# Nanobody mutations at the helix and strand face of an HMA domain

A valine on an exposed strand stands out at this site, offering a binder both a backbone for hydrogen bonding and a hydrophobic side chain beside a helix. The target was an HMA domain-containing protein from Dipteronia sinensis, possibly one domain of it, and the binder was a nanobody. All structures were predicted, and every statement about binding comes from computed assessment of their interfaces, not from measurement.

Target sequence: MEQQMVIKVPMSGEKNRTKVLTIVAKTHGVTSVAIKGPDGDRVVVTGNRVDSAELTRSLRKKIGDATIVSMQSLNEST

Starting nanobody: QVQLQESGGGLVQAGGSLRLSCAASGRTSSIFLMGWFRQAPGTEREFVAAILVADGEPYYADSVKGRFTISIDKAKNTVYLQMNSLKPEDTAVYYCAALLQLSEYIFRLYWGQGTQVTVSS

A model of the two together, with the target as the first chain:
Amino acid sequence: MEQQMVIKVPMSGEKNRTKVLTIVAKTHGVTSVAIKGPDGDRVVVTGNRVDSAELTRSLRKKIGDATIVSMQSLNEST
Amino acid sequence: QVQLQESGGGLVQAGGSLRLSCAASGRTSSIFLMGWFRQAPGTEREFVAAILVADGEPYYADSVKGRFTISIDKAKNTVYLQMNSLKPEDTAVYYCAALLQLSEYIFRLYWGQGTQVTVSS
């Protein structure tokens, strides 16, 4: 079962955006990533069996404040 | 959107070296990040190394720092993993992965088929 989570995380500047994308891409189970929000400070992570707590801890450790805004299960037909 | 083809795996004695290659084809201009994961039997796939396509900045897992070097040939859309000082615990199927920027805001991971690396003691 695939899931989608939205994490609010500071992505000011190209370096922080790149760090967030790299951290998410390194995380087990991730299939796709989207950058959203009016300030570009939300990352939407889609994946299978992604450990959201561990991902959030990694983001907090290397970037800054990271907060799960929402999580939901998806019905994927791929 | 991309096809990834790994090569360079094989059998090597502990302390030896191997160089893996991953050639990308398809929508290669969209590739944001390329890298390697590995999976030993009975374990989860784990991150090994990645490189940013734009500036060549590398990232490594702690377990491989100082032993592995990732590099990229942008003209050939090919990433290389130079593996030195190999240990039996490096034995795994190594998968190439690419994070593609599909739009201004949307990124997706694509995977190769994997290449076996076996390190004998």
């Amino acid at each position: 079962m695939e899931q989608q989570m939205v994490i609010k995380v500071p992505m000011s500047g190209e370096k922080n955006r790149t760090k967030v994308l790299t951290i998410v891409a390194k995380t087990h189970g991730v299939t796709s990533v989207a950058i959203k929000g009016p300030d570009g400070d939300r990352v939407v992570v889609t994946g299978n069996r992604v450990d959201s707590a561990e991902l959030t801890r990694s983001l907090r450790k290397k970037i800054g404040d990271a907060t799960i805004v929402s999580m939901q299960s998806l019905n994927e037909s791929t | 959107q991309v096809q990834l083809q790994e090569s360079g795996g094989g059998l090597v004695q502990a302390g030896g070296s191997l160089r893996l290659s991953c050639a990308a084809s398809g929508r290669t201009s969209s590739i944001f990040l390329m890298g390697w994961f590995r999976q030993a039997p009975g374990t989860e796939r784990e991150f090994v190394a990645a490189i940013l396509v734009a500036d060549g900045e590398p990232y490594y897992a702690d377990s491989v720092k100082g032993r592995f070097t990732i590099s990229i040939d942008k003209a050939k859309n090919t990433v290389y993993l130079q593996m030195n000082s190999l240990k039996p615990e490096d034995t795994a199927v190594y998968y190439c992965a690419a994070l593609l920027q599909l739009s201004e805001y949307i990124f997706r991971l694509y995977w190769g088929q994997g290449t076996q690396v076996t390190v004998s003691s």

Numbering is sequential along each chain and follows no antibody scheme. Initially, CDR3 residues Tyr105, Phe107 and Leu109 made backbone hydrogen bonds to target Ile35, Val33 and Thr31, respectively. CDR1, CDR2 and framework side chains met the target helix at Thr18, Leu21, Thr22 and Lys26. Each mutant was made from and compared with the best design so far, called the working design.

## 1. Leu109→Thr

Leu109→Thr in CDR3 sharply lowered predicted affinity. Leucine had rested against target Ala25 and Val30 and made a backbone hydrogen bond to Thr31. Threonine only grazed Thr31, and binder Phe107 lost its packing against target Val33. The shorter, more polar side chain probably could not reach the hydrophobic patch, loosening the strand pairing.

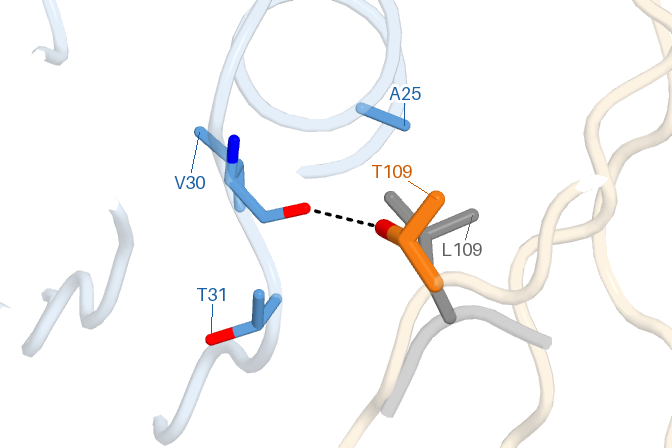
Leu109→Thr beside target Ala25, Val30 and Thr31, with the old side chain gray, the new one orange and target residues blue. Throughout, dashed lines are the polar contacts of just the one model drawn; the discussion ignores those that don't recur across predictions.

## 2. Phe32→Arg

With Phe32→Arg in CDR1, the nanobody was expected to be a much weaker binder. The ring had covered target Thr18 and Leu21, whereas the mutant could not be placed reliably. A flexible, charged side chain presumably suited this largely nonpolar patch poorly.

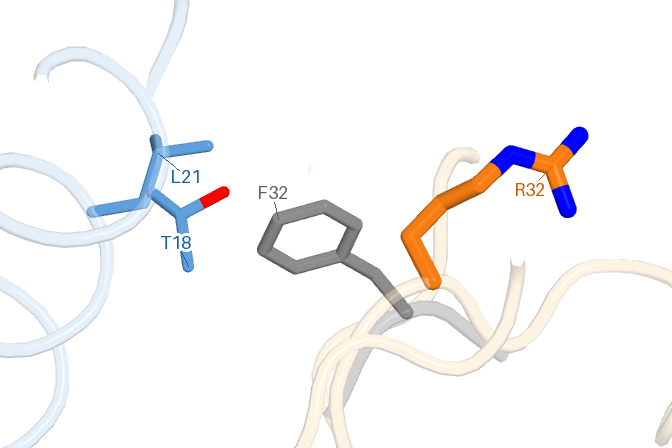
Phe32→Arg with target Thr18 and Leu21.

## 3. Phe107→Ile/Arg108→Lys

Predicted affinity fell steeply with Phe107→Ile/Arg108→Lys in CDR3. Phenylalanine had bridged target Leu21 and Val33, and arginine had lain against target Ser32. No dependable binding arrangement remained. Lysine preserved the charge, making loss of the ring a plausible cause, but the mutations were not separated.

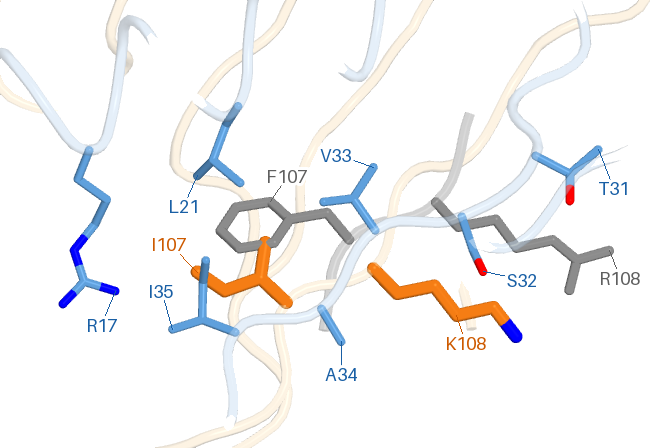
Phe107→Ile/Arg108→Lys near target Leu21, Ser32 and Val33.

## 4. Tyr105→Ala

Tyr105→Ala in CDR3 was expected to give a stronger binder, and it became the working design. Both residues made the same backbone hydrogen bond to target Ile35, so that bond did not need the ring. The contacts did not explain the gain, although a small side chain may have fitted more easily.

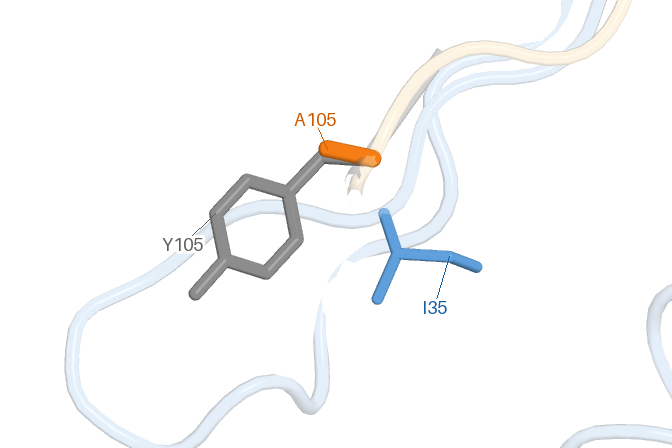
Tyr105→Ala beside target Ile35.

## 5. Tyr59→Ser/Gln101→Glu

Predicted affinity rose with Tyr59→Ser/Gln101→Glu, and both mutations were carried forward. In CDR2, tyrosine had leaned on target Thr22, while serine only brushed Lys26. CDR3 position 101 had no persistent target contact before or after. Binder Ala105 gained packing against target Ile35, and binder Arg108 eased away from target Ser32. The loop may have settled differently, but neither mutation could be credited alone.

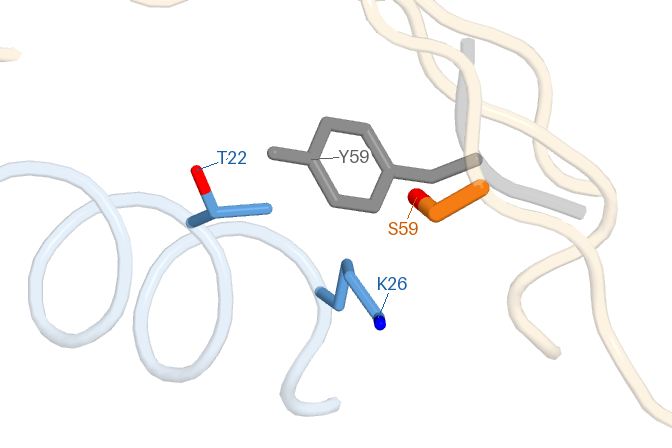
Tyr59→Ser with target Thr22 and Lys26.

## 6. Phe32→Ser/Arg108→Asn

The mutant Phe32→Ser/Arg108→Asn was expected to bind far more weakly. Its placement on the target was uncertain. Binder Arg108 had by now only skimmed target Thr31 and Ser32, whereas binder Phe32 had covered Thr18 and Leu21. As in mutant 2, removing that ring was the likelier cause.

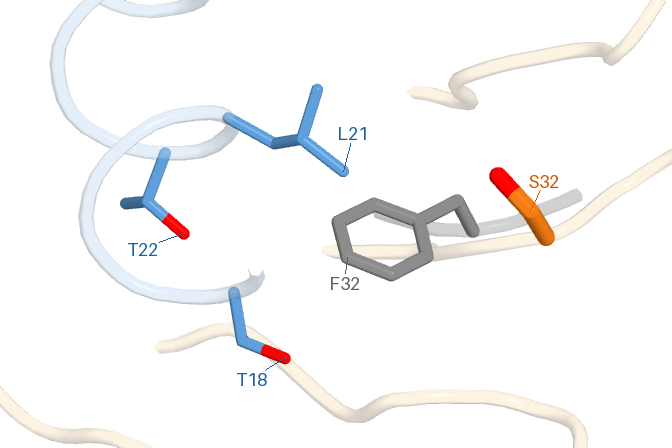
Phe32→Ser near target Thr18, Leu21 and Thr22.

## 7. Ser59→Leu/Ile106→Asp

Ser59→Leu/Ile106→Asp reduced predicted affinity. Leucine added a faint contact with target Thr22 to the one with Lys26. In CDR3, aspartate remained as loosely associated with target Val33 and Ala34 as isoleucine had been. These small differences left the decline unexplained, though an unpartnered charge beside nonpolar residues may have been costly.

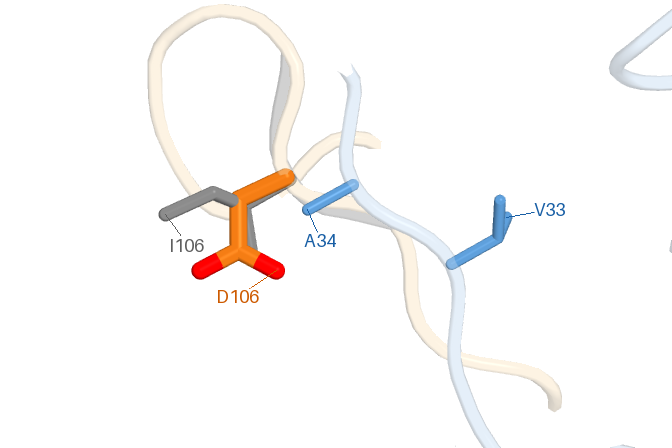
Ile106→Asp beside target Val33 and Ala34.

## 8. Ile106→Phe/Phe107→Tyr/Leu109→Met

A higher predicted affinity made Ile106→Phe/Phe107→Tyr/Leu109→Met the new working design. Phe106 lay against target Ser32, where isoleucine had only grazed Val33 and Ala34. Tyr107 retained the contacts with target Leu21 and Val33. Met109 exchanged leucine's packing against target Val30 for Ala25 and Thr31, keeping the backbone bond to Thr31. Fuller coverage of the strand plausibly helped, although the individual contributions were unresolved.

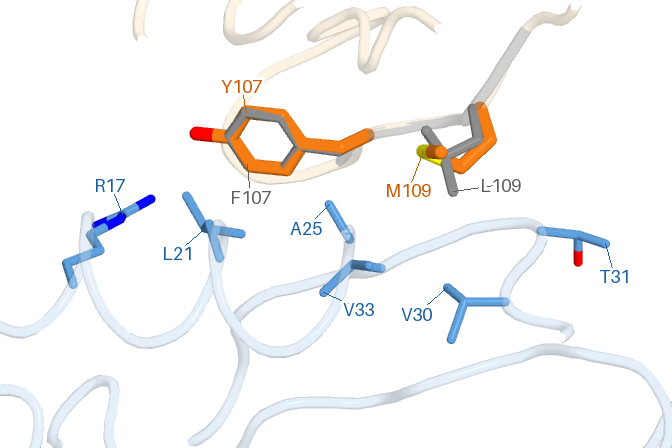
Phe107→Tyr/Leu109→Met among target Leu21, Ala25, Val30, Thr31 and Val33.

## 9. Phe32→Tyr/Met109→Tyr

Phe32→Tyr/Met109→Tyr was expected to be a weaker binder. Tyr109 hydrogen-bonded to the backbone of target Ala25, and binder Tyr107 gained a hydrogen bond to target Arg17. However, Tyr109 lost methionine's packing against target Thr31, Tyr32 kept target Leu21 but not Thr18, and binder Leu33 slipped off target Thr22. The added hydrogen bonds apparently did not repay the lost packing.

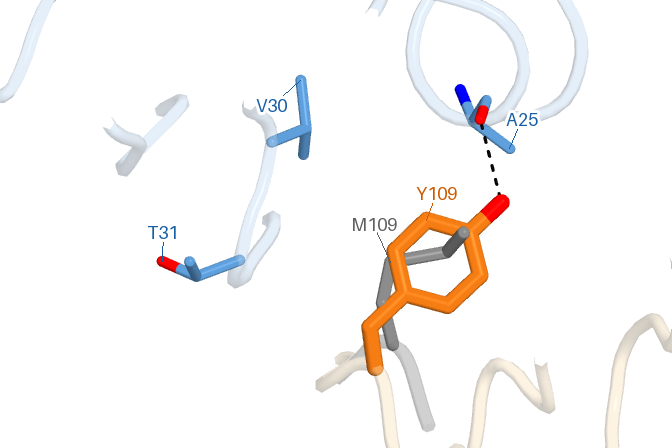
Met109→Tyr with target Ala25, Val30 and Thr31.

## 10. Ser59→Ala/Phe106→Tyr/Tyr107→Leu

Predicted affinity dropped with Ser59→Ala/Phe106→Tyr/Tyr107→Leu. Ala59 stayed peripheral, Tyr106 still met target Ser32, and Leu107 still reached target Leu21 and Val33. Binder Leu33 even gained contact with target Ala25, and binder Glu101 formed a salt bridge with target Arg17. The contacts thus offered no clear cause, though leucine may have filled the space at 107 less well than a ring.

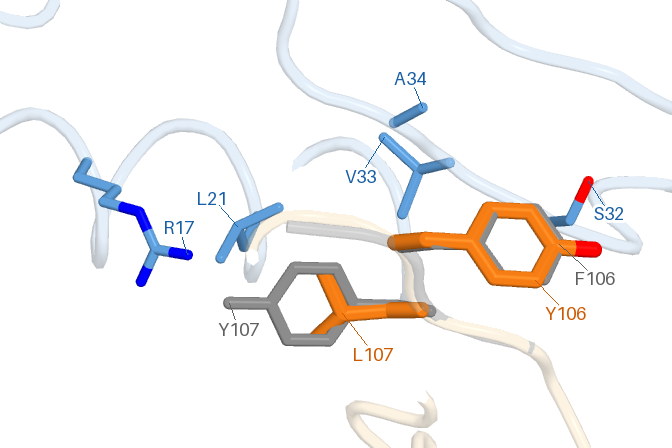
Phe106→Tyr/Tyr107→Leu near target Arg17, Leu21, Ser32 and Val33.

## 11. Leu33→Lys/Ser59→Arg/Tyr107→Phe

For Leu33→Lys/Ser59→Arg/Tyr107→Phe, the predicted loss of affinity was large. The complex could not be modelled with confidence. CDR1 Leu33 had rested on target Thr22, and binder Ser59 had sat near Thr22 and Lys26. Phenylalanine had served at 107 before, so suspicion fell on the new positive charges, which replaced a hydrophobic contact and may have repelled target Lys26.

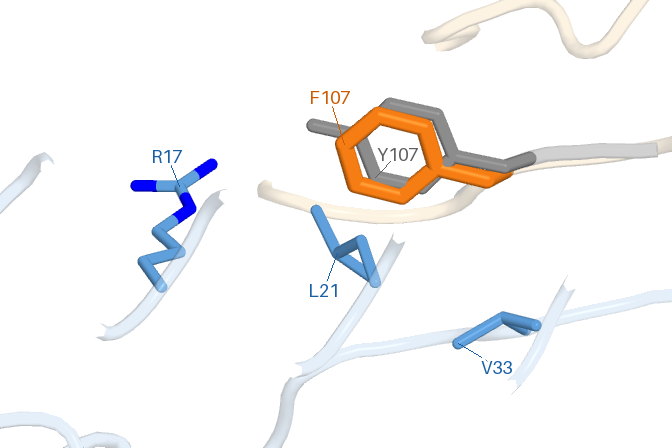
Tyr107→Phe with target Arg17, Leu21 and Val33.

## 12. Tyr107→Phe

Tyr107→Phe alone left predicted affinity essentially unchanged, and the working design kept tyrosine. Either ring contacted target Leu21 and Val33, with the backbone bond to Val33 intact. The hydroxyl therefore seemed dispensable, pointing to positions 106 and 109 for the gain in mutant 8, and to 33 and 59 for the loss in mutant 11.

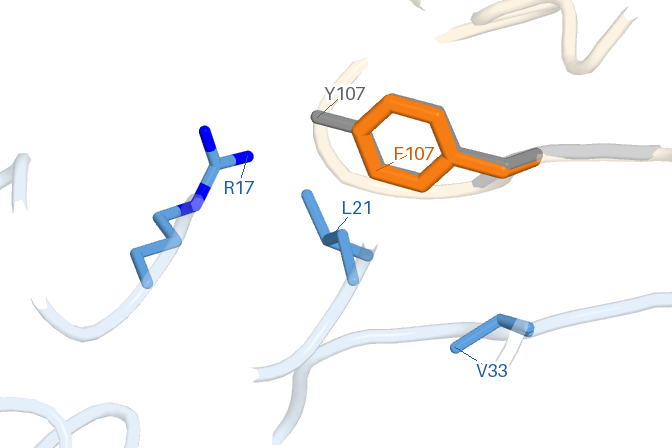
Tyr107→Phe beside target Arg17, Leu21 and Val33.

## 13. Tyr107→Phe/Met109→Trp

A weaker binder was predicted for Tyr107→Phe/Met109→Trp. Tryptophan kept methionine's contacts and added a hydrogen bond to the backbone of target Ala25. Binder Glu44, Leu99 and Arg108 gained contacts with target His28, Ala25 and Ser32, respectively. Yet binder Phe107 lost its packing against target Val33, and framework Phe37 parted from target Lys26. Since Tyr107→Phe alone was neutral, the bulky indole probably caused the decline by displacing its neighbours.

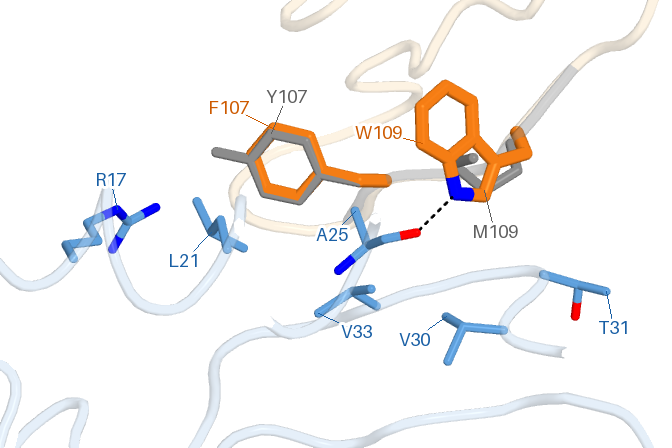
Tyr107→Phe/Met109→Trp among target Leu21, Ala25, Thr31 and Val33.

## 14. Leu33→Met/Tyr107→Arg

Leu33→Met/Tyr107→Arg was expected to bind much more weakly. Methionine preserved the contact with target Thr22. Arginine kept target Leu21 and the backbone bond to Val33 but no longer packed against that valine, and binder Ala105 lost its packing against target Ile35. Arginine was the likelier cause, as it brought positive charge to a hydrophobic site near target Arg17.

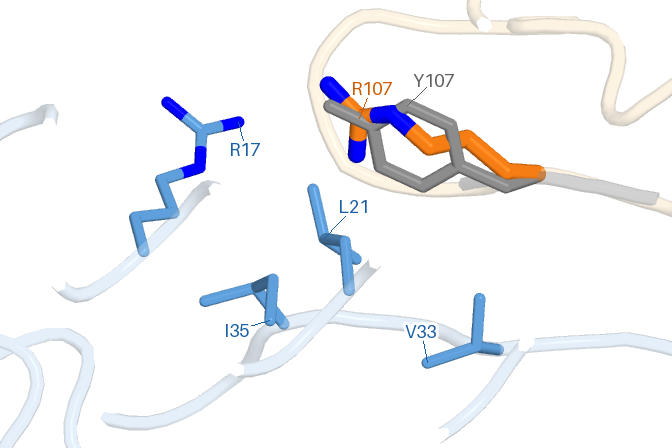
Tyr107→Arg with target Arg17, Leu21, Val33 and Ile35.

## 15. Leu99→Glu/Tyr107→Lys/Met109→Gly

Predicted affinity plunged with Leu99→Glu/Tyr107→Lys/Met109→Gly, all in CDR3. No trustworthy placement emerged. Leu99 had lightly touched target Leu21 and Ala25, while Tyr107 and Met109 had supplied packing between helix and strand. Introducing charges and removing the side chain at 109 probably dismantled this hydrophobic cluster.

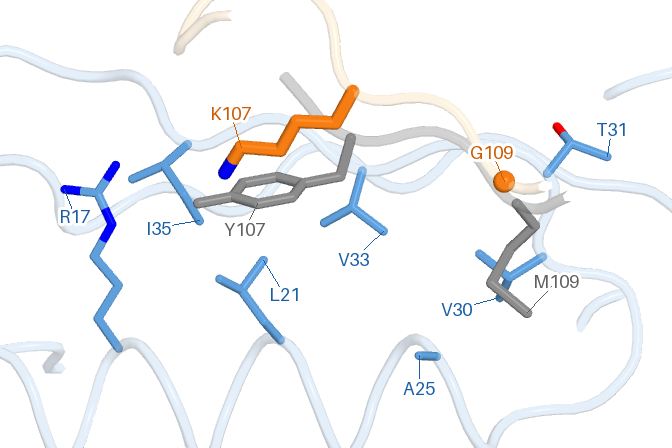
Tyr107→Lys/Met109→Gly, laid onto the working design's pose, near target Leu21, Ala25, Thr31 and Val33.

## 16. Ala105→Pro

With Ala105→Pro, predicted affinity declined. Proline retained both the packing and the backbone hydrogen bond with target Ile35, so the contacts gave no reason for the loss. Its ring may have constrained CDR3 unfavourably.

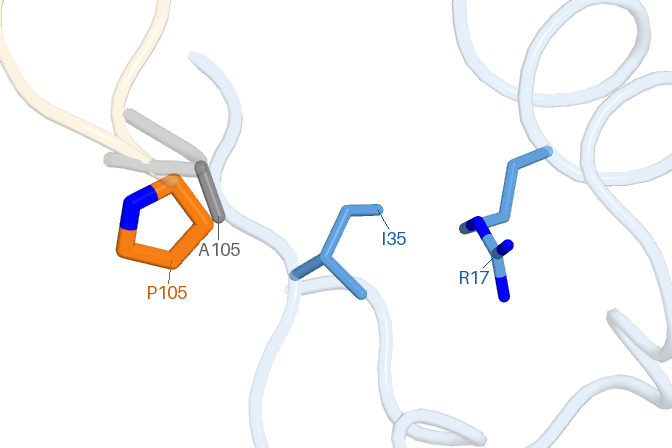
Ala105→Pro with target Arg17 and Ile35.

## 17. Ser59→Gly

Ser59→Gly was expected to bind about as well as the working design, which kept serine. Glycine gave up the faint contacts with target Thr22 and Lys26, suggesting that they had contributed little.

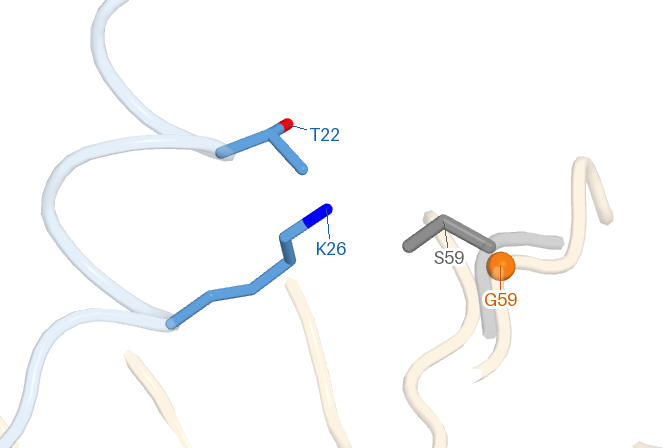
Ser59→Gly near target Thr22 and Lys26.

## Final design and target preferences

The best design was mutant 8, carrying Tyr59→Ser/Gln101→Glu/Tyr105→Ala/Ile106→Phe/Phe107→Tyr/Leu109→Met. It was expected to be a much stronger binder than the starting nanobody, and its interface was predicted with confidence.

Final nanobody: QVQLQESGGGLVQAGGSLRLSCAASGRTSSIFLMGWFRQAPGTEREFVAAILVADGEPSYADSVKGRFTISIDKAKNTVYLQMNSLKPEDTAVYYCAALLELSEAFYRMYWGQGTQVTVSS

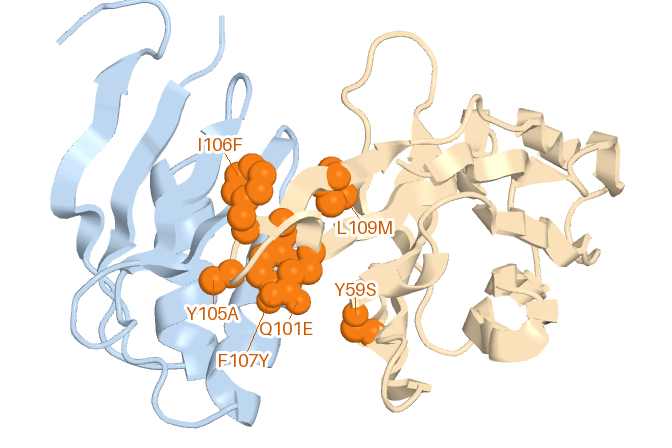
The final complex, with the target pale blue, the binder pale orange and side chains differing from the start as orange spheres.

The predictions favored a CDR3 paired with the target strand through backbone hydrogen bonds from binder positions 105, 107 and 109. Position 107 suited phenylalanine or tyrosine across target Leu21 and Val33. Position 109 suited a flexible hydrophobic residue near target Ala25, with methionine in the best design; mutants with threonine, glycine, tyrosine or tryptophan there fared worse. Alanine was preferred to tyrosine or proline at 105. Phe106 covered target Ser32, although its benefit was never isolated.

On the helix side, the models favored keeping binder Phe32 over target Thr18 and Leu21, and a nonpolar residue at binder position 33 against Thr22. Serine or glycine sufficed at 59. The final interface also placed binder Leu52 against target Thr18, framework Phe37 and Phe47 against target Lys26, and framework Glu44 by target His28 and Arg49, though none was varied. The main things the predictions argued against were charges in the hydrophobic contacts, positive ones in particular, and extra hydrogen bonds gained at the expense of packing.